# Mutating a minibinder against a Domibacillus Mrr domain protein

The surface this binder covers is mostly helical: a hydrophobic patch of isoleucine and leucine side chains, broken by glycines and bordered by charged residues. It belongs to a type IV restriction endonuclease Mrr domain-containing protein from Domibacillus. All structures and binding effects described here come from computer prediction, not laboratory measurement.

Target sequence: MPISLDRLKVPDEFVLTQEEVIEAVTDYFIKHGWTVQIEAASGGHDLVADKQEWNAYIKCKGSRGKRQQEGMVYDNTQLRGNTGDQIEKLIRAQGEAENPSLFIMANPGLDRMKWVVSKLETGLDKLDIIRMWIYPDRTIKWDIPAHLLRIARKLGIEKN

Starting binder, 64 residues: MSEEELVARFLSLVDQIHRYYYRRRGMSREEAFEIAKDIMIIVFGDGDTDPELRRLLDETERRS

Predicted complex (target, then binder):
Amino acid sequence: MPISLDRLKVPDEFVLTQEEVIEAVTDYFIKHGWTVQIEAASGGHDLVADKQEWNAYIKCKGSRGKRQQEGMVYDNTQLRGNTGDQIEKLIRAQGEAENPSLFIMANPGLDRMKWVVSKLETGLDKLDIIRMWIYPDRTIKWDIPAHLLRIARKLGIEKN
Amino acid sequence: MSEEELVARFLSLVDQIHRYYYRRRGMSREEAFEIAKDIMIIVFGDGDTDPELRRLLDETERRS
């Protein structure tokens, strides 16, 4: 259920919709030599990117819905649900992938979202799930499981 | 969500995690259970911890 920004104990640092996150991710991957497709009817995928023989499966969420009134954001229950949805869909994509692949969850770099994901960091590393953090100035920050760093960098995915 | 629905979702998640990572990285079934418990608690639990939900998940593991 959405909540007004002024009812959070600490207001979010910024607000991004899912569409704004998708646009930033798309621009980043295209800039780094990937071809990007949005899979509207595909179960478990928001974006699929291709480069050479590699795929990247990317699940994007925003901090508010497109149709929500301005000044409203997802509450903590919705953020937790969105995180669970991203992870479950990425695990499903892992089972369906036929090529060497990266599995990425992309979210606004908000403290509220980082708190939720931080509780799962060890498991996410073991699950080969990369965390991509999106900021309004198009800054991107990455949390990449250590064993994936070499291949990610070769494919144009880098820490900022 | 009912207890039955939670248990079914949990076991499905365990199966998906274990099946794919056992072959690739040698993840044990016990490790898959622990990862799935953390996800279930974050997604469906009350607050940061939920001892009642964890107890249900631990019991489910014991019976599986």

In the binder's first helix, Arg9 pairs with target Glu88, while Ile17 and Tyr21 meet target Leu127. In its second helix, Ile35, Ile42 and Val43 supply nonpolar contacts. Each design is compared with the parent, meaning the best design so far.

## E31D/V43H

How would E31D/V43H change the interaction with the target? It is predicted to strengthen it, and both mutations carry forward.

Both lie in the binder's second helix. Asp31 keeps the salt bridge that Glu31 makes with target Lys126. Where Val43 touches only target Gly84, His43 spreads over Gly81, Gly84 and Asp85 and hydrogen-bonds to Glu88. Nearby, binder Leu13 and Ile39 gain contacts, while Ile42 loses a backbone hydrogen bond to target Arg80. The glycines plausibly leave room for a flat ring, but neither mutation is tested alone.

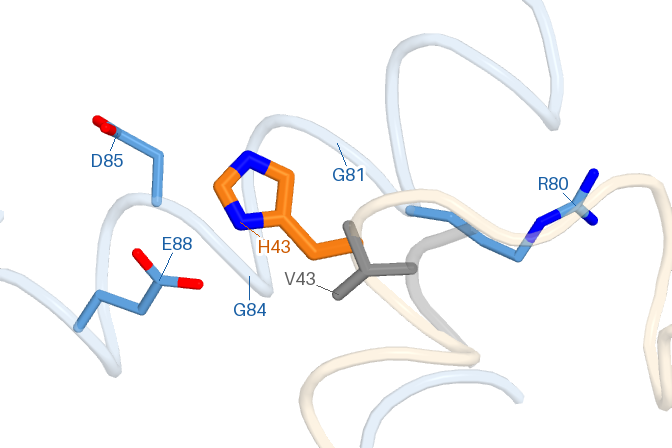
V43H, with the old side chain in gray, the new one in orange, and target Arg80, Gly81, Gly84, Asp85 and Glu88 in blue. In every panel, a dashed line is a polar contact in that particular model; the text goes by what most predictions agree on, which may be fewer bonds.

## I42F

Is the I42F design a stronger binder than the parent? No, it is predicted to be far weaker, so Ile42 stays.

From the second helix, Ile42 rests against target Arg80, Thr83, Val116, Lys119 and Leu120. Phenylalanine keeps all but Lys119, a difference that hardly explains so large a loss. Its rigid ring may fit poorly in a space suited to a smaller aliphatic side chain.

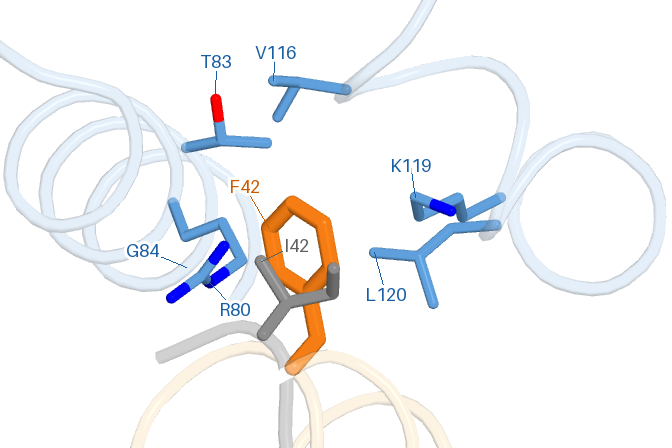
I42F among target Arg80, Thr83, Gly84, Val116, Lys119 and Leu120.

## R9H

What is the likely effect of R9H? A gain in binding is predicted, and His9 joins the parent.

In the first helix, Arg9 forms a salt bridge with target Glu88. His9 instead hydrogen-bonds to that glutamate and lies against it, and binder Leu13 and Ile39 now reach it too. The shorter side chain may let the binder close more snugly around Glu88.

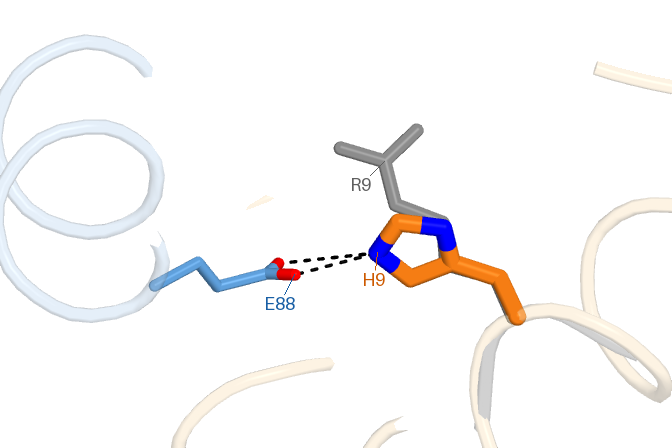
R9H beside target Glu88.

## D38Q

What happens to binding with D38Q? In the prediction it is roughly unchanged, and the parent stands.

Aspartate and glutamine at this second-helix position both just graze target Lys119 and Leu120. Elsewhere, binder Asp48 loses its bonds to target Arg80 and Trp115, and Arg80 turns to binder Asp50 and the backbone of Ile41 and Gly45. The two arrangements appear to be worth about the same.

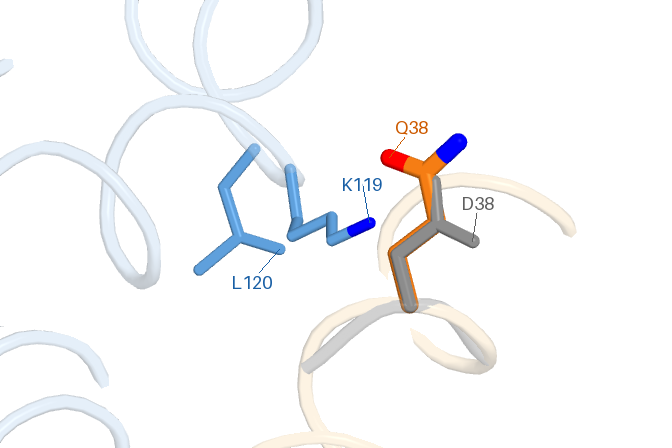
D38Q with target Lys119 and Leu120.

## H9N/G47L

Does H9N/G47L hurt or help? It hurts predicted binding badly, and neither mutation is kept.

Asn9 loses the histidine's hydrogen bond and scarcely reaches target Glu88. In the binder's loop, Leu47 only brushes target Arg80, as Gly47 does. Arg80 also swaps partners much as it does harmlessly with D38Q. Suspicion therefore falls on the lost Glu88 contact, but replacing a flexible glycine could strain the loop, and this design cannot separate the two.

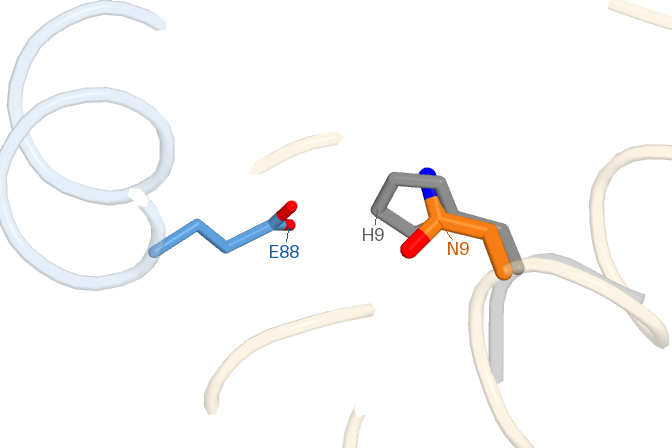
H9N beside target Glu88.

## M27D

Is M27D worth making? Not for binding, since no real change is expected. The parent keeps Met27.

This methionine, in the loop between the binder's first two helices, leans on target Lys126. Aspartate could in principle pair with that lysine, but it makes no lasting target contact. The methionine's contact seems to contribute little.

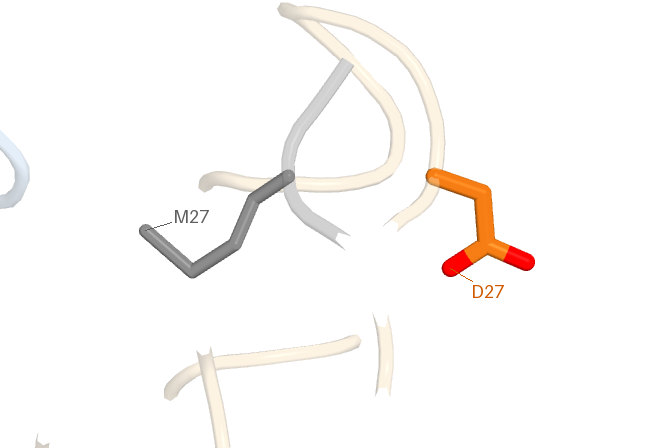
M27D, with the old binder laid onto the new pose and no target residue close enough to draw.

## H43D

How would H43D change the interaction? It would greatly weaken it, according to the prediction, so His43 remains.

Of the histidine's contacts along the target helix, Asp43 retains only Gly84. The hydrogen bond to target Glu88 gives way to a close approach between negative charges, and binder Leu13 and Ile39 lose touch with Glu88 as well. Repulsion from this acidic patch is the likely cause.

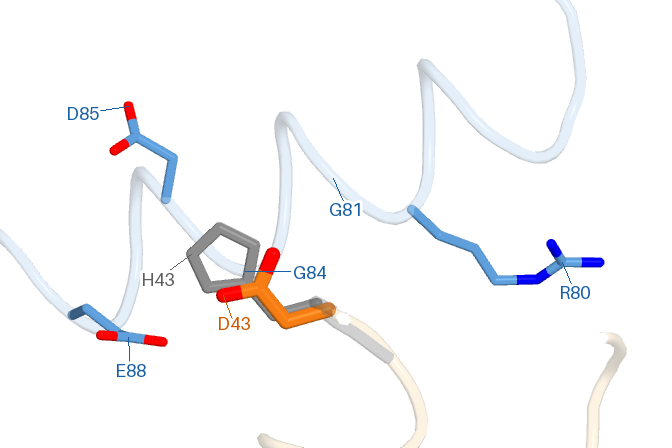
H43D with target Arg80, Gly81, Gly84, Asp85 and Glu88.

## Y21H

Does the Y21H design bind more strongly than the parent? Yes, it is modelled as stronger and becomes the new parent.

Like Tyr21, this first-helix histidine hydrogen-bonds to target Gln94 and the backbone of Leu127, and sits against Leu127 and Asp128. It gives up only the tyrosine's packing against Gln94. The contacts do not explain the gain, though a smaller ring might make the same bonds with less crowding.

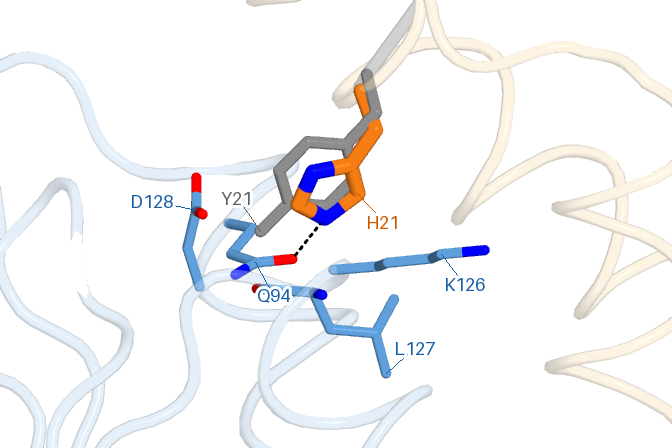
Y21H among target Gln94, Lys126, Leu127 and Asp128.

## Q16L/D48S

What is the likely effect of Q16L/D48S? No real change in binding is predicted, and neither mutation carries forward.

In the first helix, Leu16 stays at the fringe of target Ile91 and Arg92, like Gln16. In the loop, Ser48 gives up the aspartate's salt bridge to target Arg80 and hydrogen bond to Trp115. Those bonds look dispensable, unless the leucine offsets their loss.

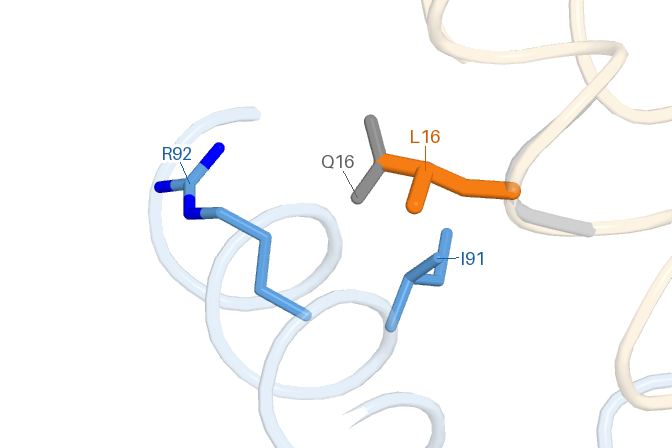
Q16L near target Ile91 and Arg92.

## T49D

What happens to binding with T49D? Essentially nothing, as computed, so Thr49 stays.

Neither side chain at this loop position holds a contact with the target. The backbone of binder Gly47 picks up a hydrogen bond to target Arg80, with no evident benefit.

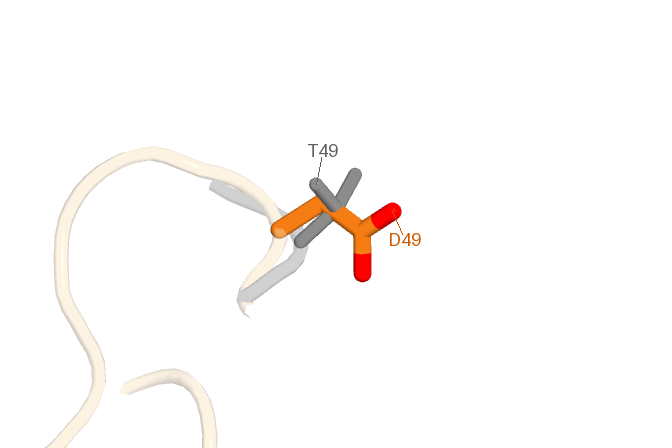
T49D, with no target residue near enough to draw.

## D38I

Does D38I hurt or help? It is predicted to do neither, and the parent is unchanged.

Asp38 only skims target Leu120, whereas Ile38 settles against both Lys119 and Leu120. Binder Ile39 also gains Leu120, but Ile42 loses touch with both of those target residues. The packing seems to be redistributed more than increased.

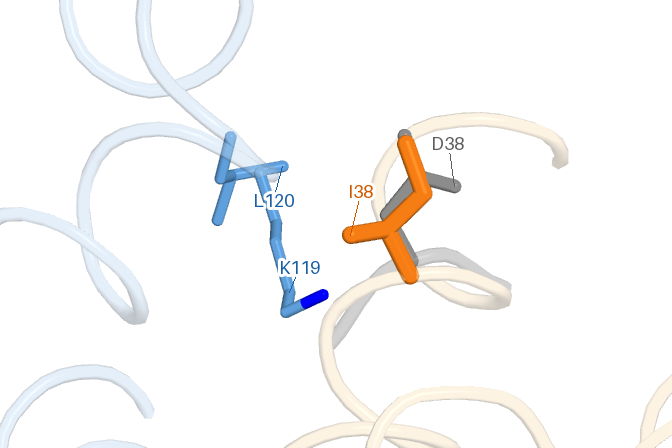
D38I with target Lys119 and Leu120.

## I42L

Is I42L worth adopting? Not for binding, which is expected to stay about the same. Ile42 is retained.

Leu42 keeps the isoleucine's contacts with target Arg80, Thr83 and Leu120, and exchanges Val116 and Lys119 for Gly84. Set beside I42F, this suggests that the site accepts different branching in an aliphatic side chain more readily than a larger aromatic ring.

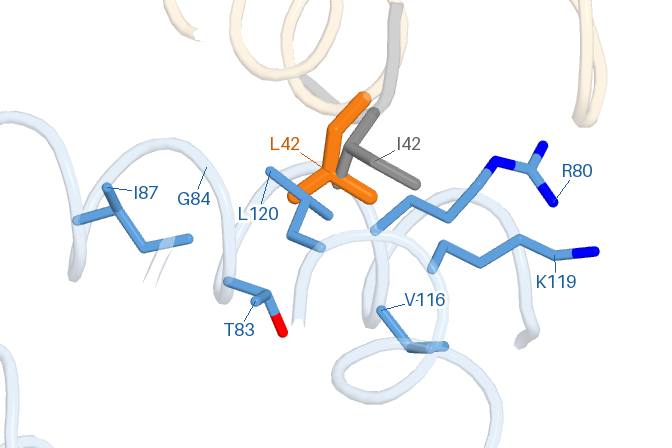
I42L among target Arg80, Thr83, Gly84, Ile87, Val116, Lys119 and Leu120.

## Q16S

How would Q16S change the interaction? The prediction is that it would make little difference, so Gln16 stays.

The glutamine has only glancing contact with target Ile91 and Arg92, and serine with Ile91 alone. A backbone hydrogen bond again appears between binder Gly47 and target Arg80. Position 16 seems too peripheral to matter much.

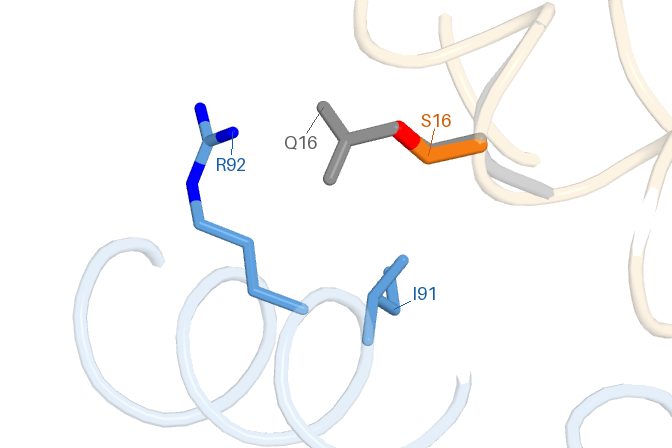
Q16S near target Ile91 and Arg92.

## H43T/D48Y

Is H43T/D48Y a stronger binder than the parent? No, it is predicted to be about equivalent and is not carried forward.

Thr43 touches only target Gly84, giving up the histidine's other contacts, including the hydrogen bond to Glu88. Tyr48 replaces the aspartate's polar bonds with broad contact across target Arg80, Trp115, Val116 and Lys119. A gain in the loop may cancel a loss in the helix, or both mutations may be nearly neutral.

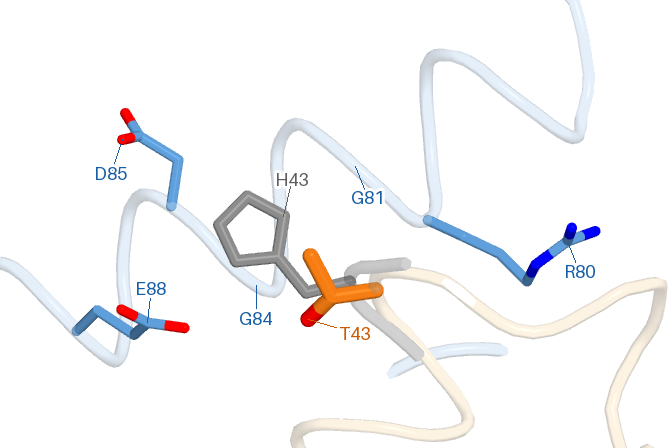
H43T with target Arg80, Gly81, Gly84, Asp85 and Glu88.

## D38E

What is the likely effect of D38E? Computed binding stays about level, and the parent keeps Asp38.

Glutamate carries the same charge on a longer arm. It adds a faint contact with target Lys119 to the aspartate's faint one with Leu120, but forms no salt bridge.

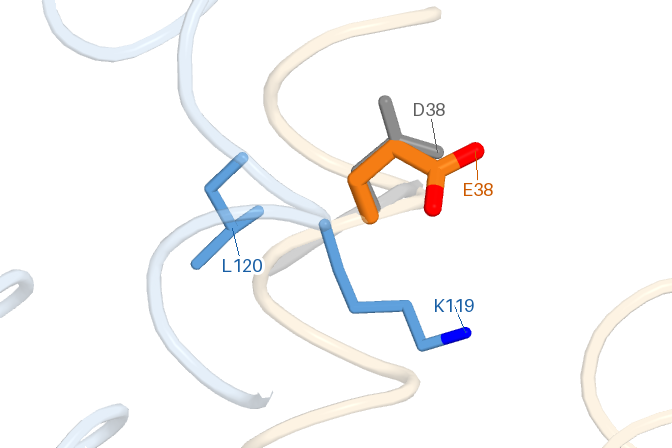
D38E with target Lys119 and Leu120.

## D38G

What happens to binding with D38G? It is expected to be roughly unchanged, and the mutation is not kept.

Glycine, like aspartate, hardly meets target Leu120. Binder His21 gains a hydrogen bond to the backbone of target Lys126, to no apparent effect. Since even removing the side chain is tolerated, position 38 probably contributes little.

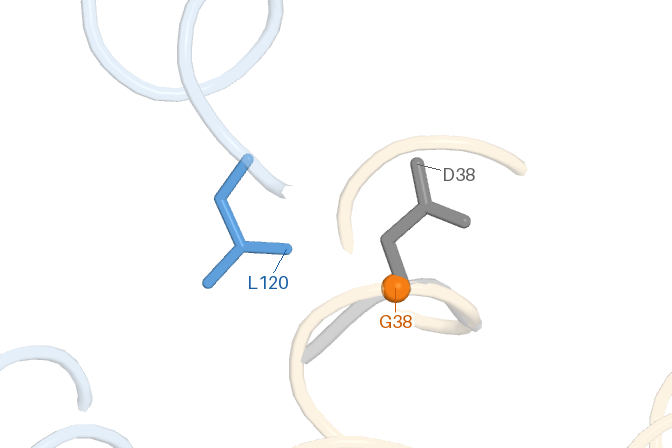
D38G near target Leu120.

## R9H/Y21H/E31D/V43H and what the target wants

The best design overall is the parent formed by adding Y21H, which carries R9H/Y21H/E31D/V43H. It is predicted to bind far better than the starting binder, and its interface is modelled with confidence.

Final sequence: MSEEELVAHFLSLVDQIHRYHYRRRGMSREDAFEIAKDIMIIHFGDGDTDPELRRLLDETERRS

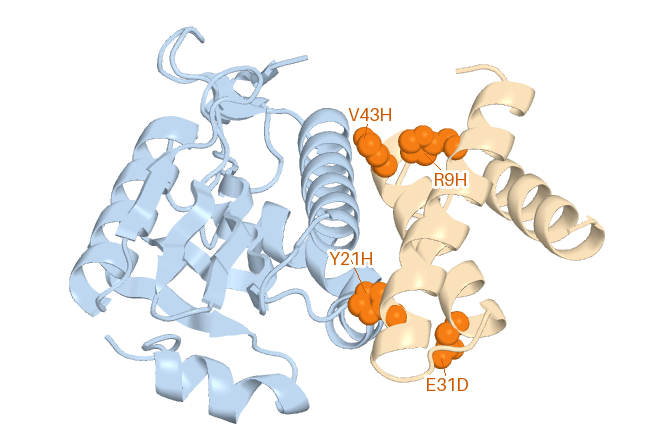
The whole final complex, with the target in pale blue, the binder in pale orange and side chains that differ from the start as orange spheres.

The predictions favor a hydrophobic core flanked by compact, hydrogen-bonding rings. Binder Leu13, Ile17, Ile35 and Ile39 together cover target Ile87, Ile91 and Leu127, though no mutation tests them. Binder position 42 suits isoleucine or leucine.

Histidine is favored over arginine at binder position 9, facing target Glu88, and over tyrosine at position 21, between target Gln94 and Leu127. Binder His43 also bonds to Glu88, but its predicted benefit is seen only together with Asp31, which pairs with target Lys126. Threonine can stand in at position 43 when accompanied by Tyr48.

The substitutions tried at binder positions 16, 27, 38 and 49 offer no predicted gain, and the salt bridge from Asp48 appears replaceable. The predictions argue strongly against phenylalanine at position 42, the H9N/G47L combination, and a negative charge at position 43, next to target Glu88.